The target is a glyoxalase/fosfomycin resistance/dioxygenase domain-containing protein from Brevibacterium casei: MPVSPHVFISGGQCAAAFERYRDILGGDLTIALAKDAPPEARMPGAPEDSVMHAELDLGDSRIMGADDPTGTGDAMTGVALFYAAPDPEVAKRIFDVLAEGGEVQMPFAPTFWSAGFGACIDQFGVPWMIDTTQEPAPQ

We start from this 66-residue minibinder: SVSPKEIVEMGRAEVKNNPIFDDGDRAILNAILQEAYDNRDDPDAFKGIIRKIAYDIAQIYDRKSQ

Predicted complex (target, then binder):
């Protein structure tokens, strides 16, 4: 079984987050709602539309998540979801869409290791590093 | 193409010349760049060390843009 990142989303936002990630990155999204689980499997008091499990299957990797009804919305630290695109224009579009409504930590720009890199925390509190596999221009 | 050695050299110049970095930042980043140089012939190790530098630089940018 591969190791996969699992994020907990506050404020009932897990479905919106994972639908957005699927729209940005592609892949196959599976969402299991509390209302669709057997009653004995549900947390007492969970909203019917609470996400018990979300999984975005990207082929070579996957991202998993669930709603955290006790979450404060604080950003995660010491971690980042990493994504690299071959084309810096594609990477920039992905970065800009992920950063929308969130916080830009490092603006997307060329760096000494790549044709484009940026870091942000998205509107759901998930930290991202978006890179480009294209090499930097020689100096 | 750009070699791992060239990437480290460009990184040392960036660390030296970019005013966002203070002396403490430079010491840390140069130590990691030396680690990248020492692993320049191992592509998987080199890539991982570059990712570590990218994370640290992003954190420096974030702190100083507050």
């Amino acid at each position: 079984m591969p190791v996969s990142p699992h994020v907990f989303i506050s404020g009932g936002q897990c479905a919106a987050a994972f639908e957005r990630y699927r729209d940005i990155l592609g892949g196959d999204l599976t969402i299991a709602l509390a209302k669709d689980a057997p009653p004995e499997a549900r947390m007492p008091g969970a909203p019917e539309d609470s996400v018990m499990h979300a999984e975005l299957d990207l082929g070579d990797s996957r991202i998993m998540g669930a709603d955290d009804p006790t979450g404060t919305g604080d950003a995660m630290t010491g971690v980042a979801l990493f994504y690299a695109a071959p084309d810096p224009e594609v990477a920039k579009r992905i970065f800009d869409v992920l950063a929308e409504g969130g916080e830009v930590q490092m603006p997307f720009a060329p760096t000494f290791w790549s044709a484009g890199f940026g870091a942000c925390i998205d509107q759901f509190g998930v930290p991202w590093m978006i890179d480009t596999t294209q090499e930097p221009a020689p100096q | 193409s750009v070699s791992p050695k060239e990437i480290v050299e460009m990184g040392r110049a960036e660390v030296k010349n970019n005013p966002i970095f203070d002396d403490g930042d430079r010491a840390i980043l140069n130590a990691i760049l030396q680690e990248a140089y020492d692993n320049r012939d191992d592509p998987d190790a080199f890539k991982g060390i570059i990712r570590k530098i990218a994370y640290d630089i992003a954190q420096i940018y974030d702190r100083k843009s507050q």

Let's look at the site, which has two parts. The target's strands supply Phe82, Met106, Phe117 and Met129, along with polar Glu103 and Gln105. Its loops supply Pro107, the aromatic pair Phe112 and Trp113, and the tail from Glu135 to Gln139.

The starting binder lays helix 3 across the strands and against Trp113, while helices 1 and 2 meet Phe112 and the N-terminal end reaches the target's tail. As we go, every residue numbered above 66 is the target's, and the rest are the binder's. All the structures are predicted, and each binding outcome is computed from the modelled interface rather than measured.

## Step 1: I7T/I57E/D62Q

We begin with I7T/I57E/D62Q, which is predicted to be very harmful. In the starting design, binder Ile7 and Ile57 both lie against target Phe112 and Trp113, and Asp62 makes a backbone hydrogen bond with Gln105. The variant cannot be placed reliably, so we have no new contacts to read. Putting polar groups against those rings is a plausible cause, though we can't separate the three mutations.

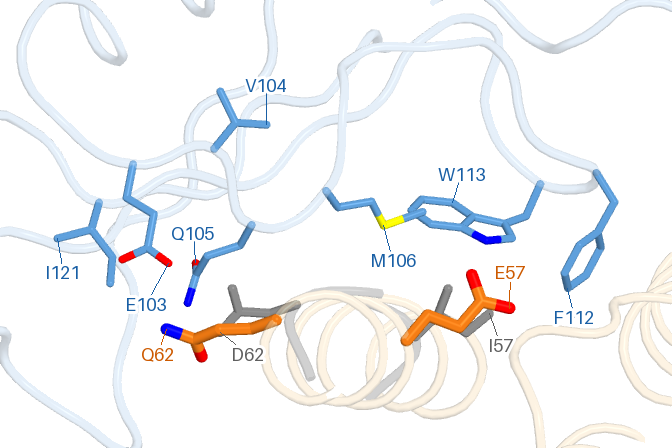
Binder mutations D62Q and I57E near target Glu103, Gln105, Phe112 and Trp113, with old side chains gray, new ones orange and target residues blue. Here and below, any dashes link polar atoms that lie close in one sampled model; a bond that most other predictions lack is treated as absent in the text.

## Step 2: I7F

Back on the starting design, I7F alone is also predicted to be very harmful. The binder's isoleucine rests on target Phe112 and Trp113, and with phenylalanine no dependable binding arrangement emerges. Both side chains are hydrophobic, so size and shape probably matter here.

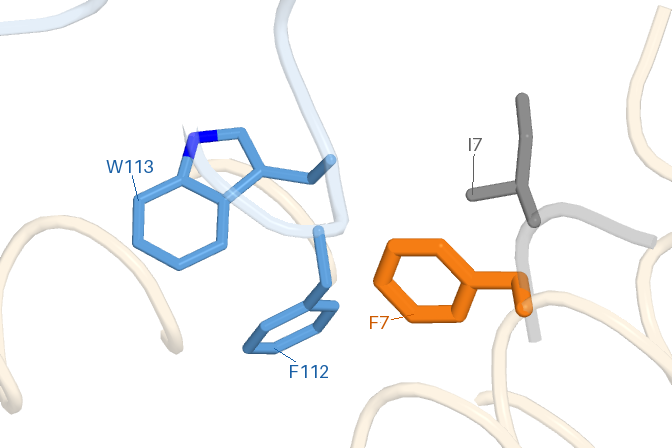
Binder mutation I7F beside target Phe112 and Trp113.

## Step 3: R51I/A54L

On helix 3, R51I/A54L is predicted to do serious harm. Binder Arg51 originally touches target Phe82, and Ala54 sits against Trp113 and Phe117. The variant's position on the target is uncertain. Leucine may be too large for a space that suits a methyl group, although losing arginine could also contribute.

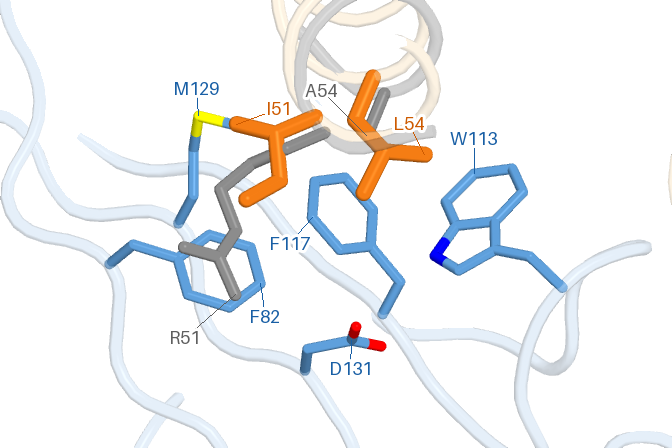
Binder mutations A54L and R51I with target Phe82, Trp113 and Phe117.

## Step 4: R51Q/Y55P/A58L

The prediction for R51Q/Y55P/A58L is again strongly harmful. Before the change, binder Arg51 meets target Phe82, Ala58 meets Met106, and Tyr55 touches Met129 while hydrogen bonding to the Gly78 backbone. Afterwards we have no trustworthy complex. Proline is a natural suspect, since it lacks the amide hydrogen that a helix uses to hold its turns together.

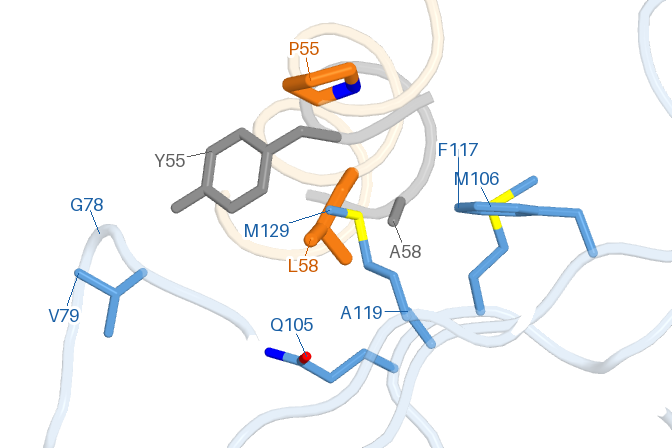
Binder mutations A58L and Y55P near target Gly78, Met106, Phe117 and Met129.

## Step 5: I53A/D62I

Next comes I53A/D62I, predicted to be helpful. Binder position 53 only grazes target Phe112 with either residue. At 62, isoleucine keeps contact with target Gln105, loses the backbone hydrogen bond, and removes a negative charge close to Glu103. Relief of that repulsion could explain the gain, but neither mutation is tested alone, and other contacts shift too. Both go forward in the new running best.

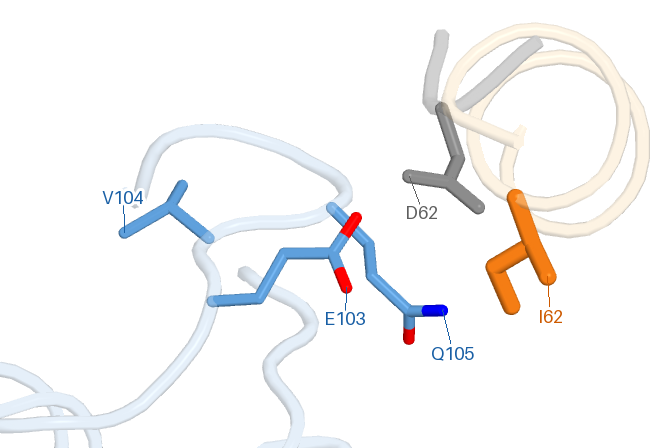
Binder mutation D62I alongside target Glu103, Val104 and Gln105.

## Step 6: K5E/M10R/A53L

Adding K5E/M10R/A53L is predicted to be harmful. Binder Met10 lies on target Phe112, whereas arginine turns to Gln139 and hydrogen bonds to the Ala137 backbone. The binder's new Leu53 reaches Phe112, but its Leu33 loses that contact, and position 5 stays off the interface. The new interactions may be poor compensation for disturbed packing around the ring.

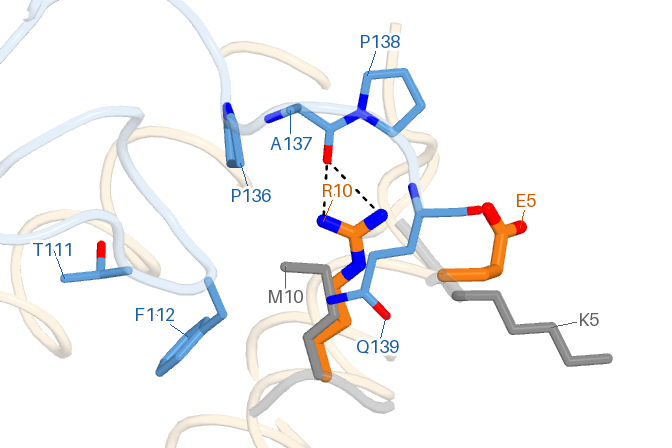
Binder mutations M10R and K5E with target Phe112, Ala137 and Gln139.

## Step 7: S1Y

At the N-terminus, S1Y is predicted to be harmless, with no real gain. The binder's serine brushes target Glu135 and Pro138, and tyrosine merely brushes Pro138. A large ring seems to offer little when it has so little to rest on, and we keep serine.

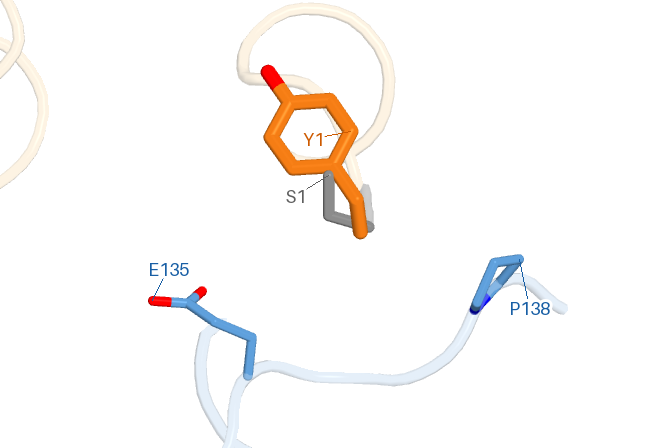
Binder mutation S1Y near target Glu135 and Pro138.

## Step 8: M10F/I50W/A54L

Together, M10F/I50W/A54L are predicted to be very harmful. In the running best, binder Met10 contacts target Phe112, while Ile50 and Ala54 contact Trp113. With all three enlarged, the binder has no convincing placement, which suggests crowding. A54L has now appeared in two large setbacks, though never by itself.

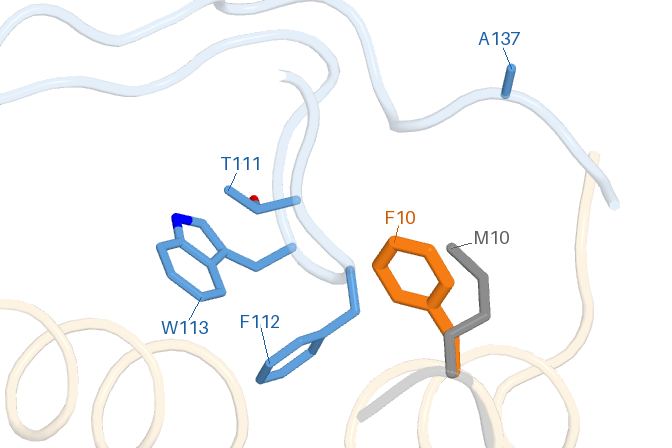
Binder mutation M10F, laid onto the earlier design's pose, near target Phe112 and Trp113.

## Step 9: L33I

The isomer swap L33I is predicted to be harmless. Leu33, on binder helix 2, touches target Phe112, and isoleucine makes no lasting contact with the target. That particular contact therefore looks dispensable, but nothing is gained, so leucine stays.

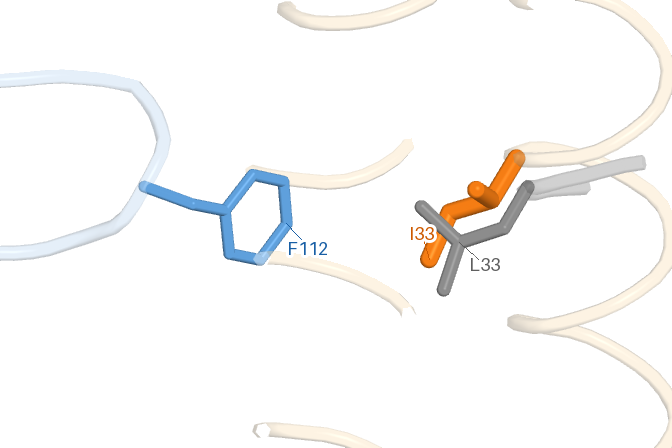
Binder mutation L33I and target Phe112.

## Step 10: A27K/K52P/S65Q

With A27K/K52P/S65Q, the predicted effect is severely harmful. Binder positions 27 and 52 have no stable target contact before or after. Ser65 skims target Glu103 and Gln105, while glutamine leans on Gln105 and hydrogen bonds to its backbone. These contacts don't explain the loss. A likely explanation is that proline disrupts helix 3, even from outside the interface.

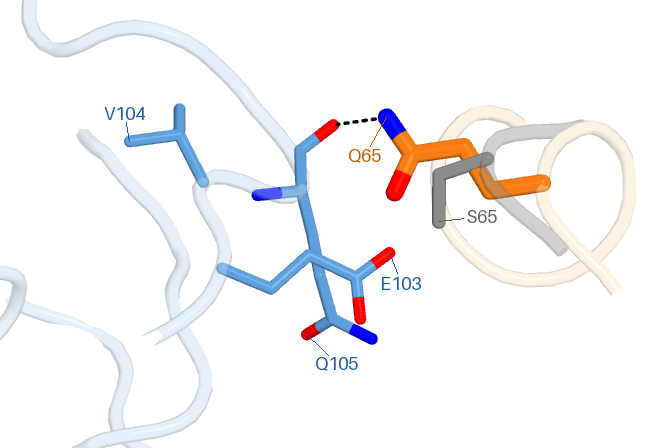
Binder mutation S65Q beside target Glu103, Val104 and Gln105.

## Step 11: I62F

Returning to position 62, we find I62F predicted to be harmless, but no better. Binder Ile62 contacts target Gln105, and phenylalanine adds Ala80, Ala119, Pro127 and Met129. There appears to be room for a ring, yet touching more residues need not improve a design. The running best keeps isoleucine.

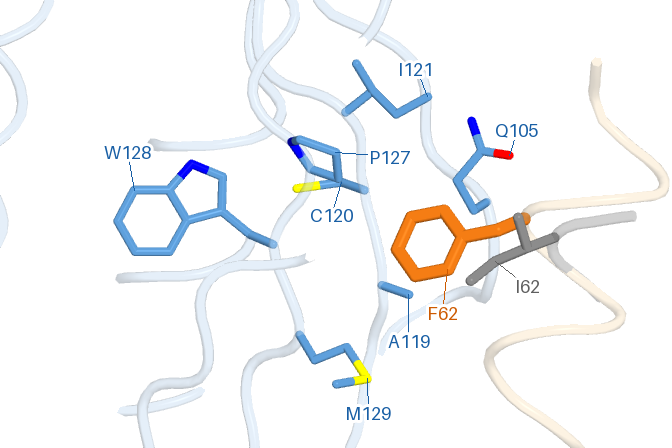
Binder mutation I62F with target Gln105, Ala119, Pro127 and Met129.

## Step 12: V2A

The mutation V2A is predicted to be helpful. Binder Val2 lies against target Ala137 and Pro138. Alanine retains Pro138 and gains a hydrogen bond between its own backbone and that of Pro136. Perhaps the smaller side chain lets the two backbones approach more closely. We carry Ala2 forward.

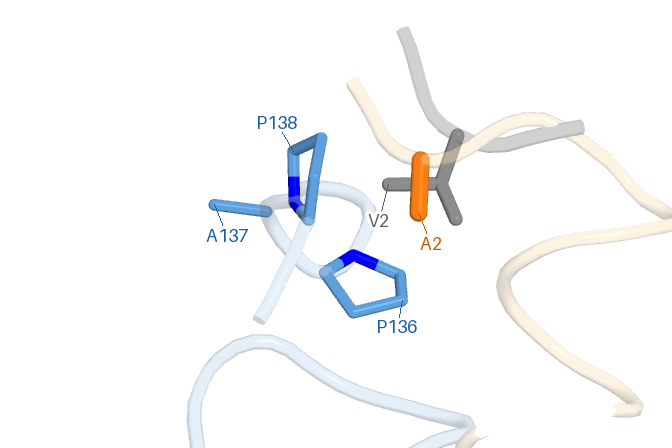
Binder mutation V2A next to target Pro136, Ala137 and Pro138.

## Step 13: E14K

Reversing a charge with E14K is predicted to be very harmful. Both residues touch target Phe112, and elsewhere binder Ser65 loses contact with Gln105. That hardly accounts for so large an effect. The positive charge may be unfavorable here, possibly within the binder itself.

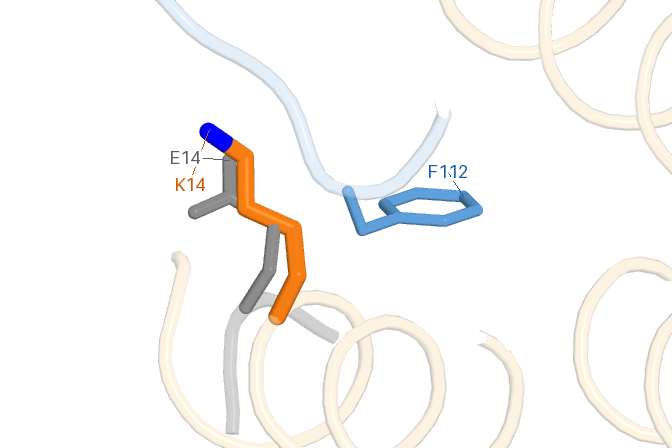
Binder mutation E14K beside target Phe112.

## Step 14: A58V

For A58V, the prediction is helpful. Binder position 58 sits on target Phe117 before and after, and valine's extra methyl groups may fill the space over the ring more fully. Meanwhile, binder Glu14 eases away from Phe112, suggesting that close packing there is not essential. This becomes the running best.

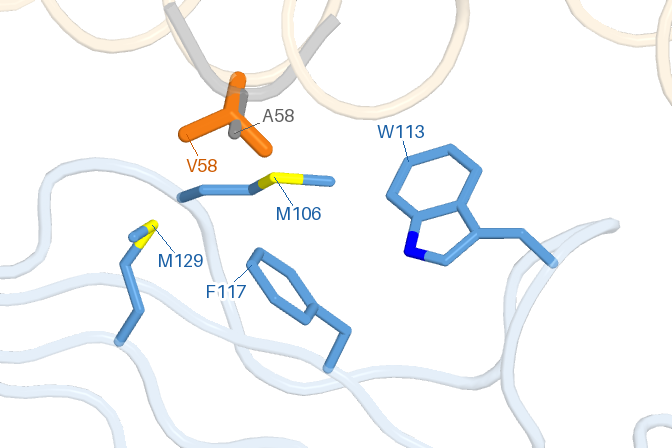
Binder mutation A58V among target Met106, Trp113, Phe117 and Met129.

## Step 15: I50P

Now take I50P, which is predicted to be highly harmful. Binder Ile50 presses against target Phe112 and Trp113, and proline scarcely reaches either. A new salt bridge from binder Arg51 to target Asp131 doesn't rescue the design. Lost hydrophobic packing and a disturbed helix could both contribute.

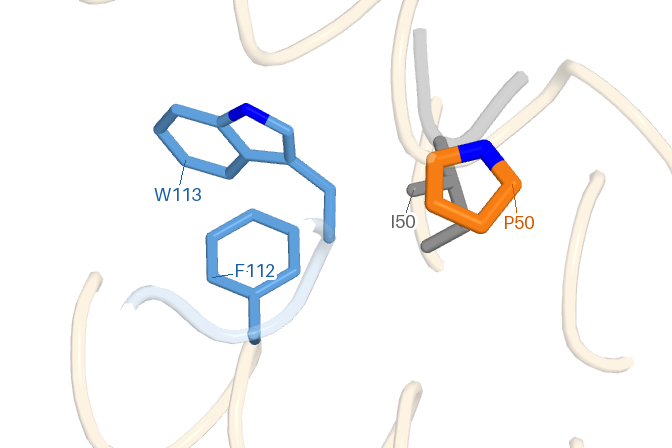
Binder mutation I50P with target Phe112 and Trp113.

## Step 16: E14D/G24A/Y55W

The combination E14D/G24A/Y55W is predicted to be helpful. By this stage binder Tyr55 has no consistent target contact, whereas tryptophan spans Phe82, Phe117 and Met129. Binder position 14 stays acidic and just brushes Phe112, while Ala24, away from the target, may steady helix 2. The broad indole ring on a hydrophobic patch is the most visible explanation, but its share isn't isolated. All three mutations join the running best.

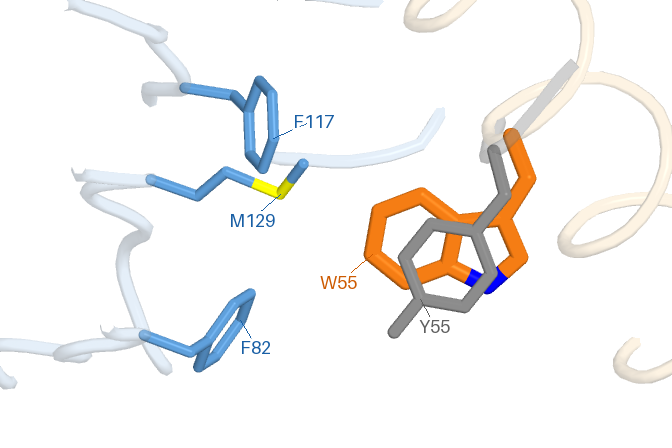
Binder mutation Y55W with target Phe82, Phe117 and Met129.

## Step 17: E6N

On helix 1, E6N is predicted to be harmful. Binder Glu6 rests against target Pro138, which the shorter asparagine hardly reaches. The cost may come from reduced reach, lost charge or asparagine's weaker preference for helices. We keep glutamate.

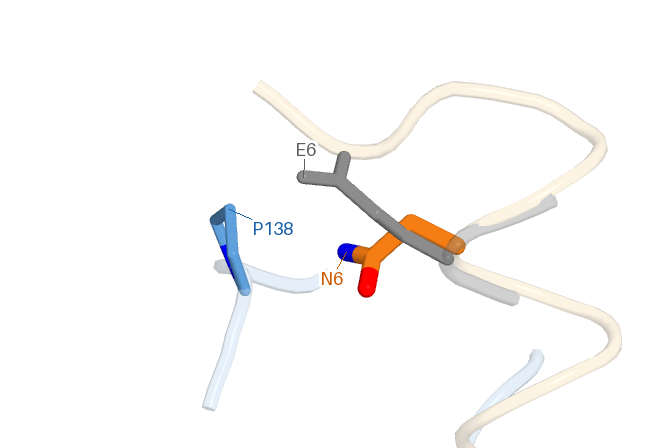
Binder mutation E6N near target Pro138.

## Step 18: A2W/E6G/I7Y

Introducing A2W/E6G/I7Y is predicted to be very harmful. Binder Trp2 lies along target Ala137 to Gln139 but lacks alanine's backbone hydrogen bond to Pro136. Gly6 gives up glutamate's contact with Pro138, and Tyr7 touches Pro136 where isoleucine touches Phe112. Any of these could matter, and the result is consistent with the earlier cost of a ring at binder position 7.

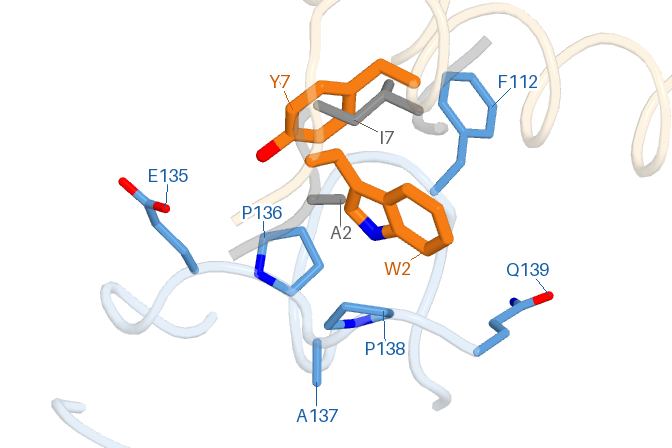
Binder mutations A2W and I7Y with target Phe112 and the tail from Glu135 to Gln139.

## What the predictions favor

The overall best is the design from step 16, predicted to be far better than the start. It carries V2A/E14D/G24A/I53A/Y55W/A58V/D62I.

Here is its sequence: SASPKEIVEMGRADVKNNPIFDDADRAILNAILQEAYDNRDDPDAFKGIIRKAAWDIVQIYIRKSQ

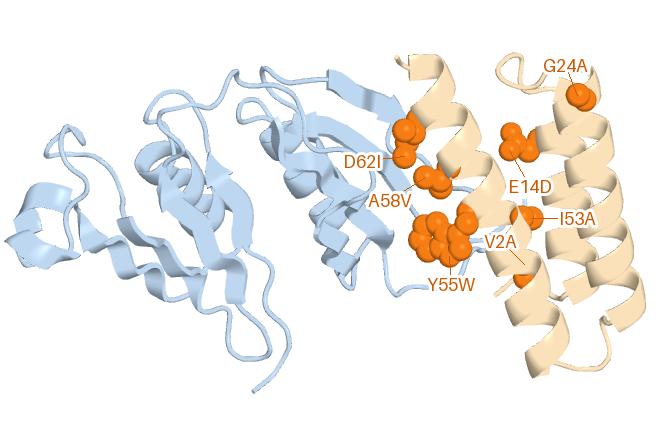
The whole final complex, with the target pale blue, the binder pale orange and side chains that differ from the start as orange spheres.

So what does this target want? Around its Phe112 and Trp113, the predictions favor nonaromatic hydrophobic side chains: binder Ile7, Met10, Ile50 and Ile57, with small alanines at 53 and 54. The evidence is most direct at 7 and 50, where single mutations are very costly.

Over the target's strands, they favor valine at binder position 58 against Phe117. With less certainty, because these arrive alongside other mutations, they favor tryptophan at 55 across Phe82, Phe117 and Met129, and a hydrophobic residue at 62 by Gln105, where isoleucine and phenylalanine do about equally well. Binder Tyr61 on Met106 and Pro107, and Ser65 on Gln105, complete this face. At the target's tail, the preference is for a small binder residue at 2, with a backbone hydrogen bond to Pro136, and for Glu6 against Pro138.

The predictions argue against proline in binder helix 3, an aromatic ring at 7, and lysine in place of the acid at 14. More tentatively, they discourage extra bulk at 54, and polar or charged replacements for the hydrophobic residues that surround the target's Phe112 and Trp113.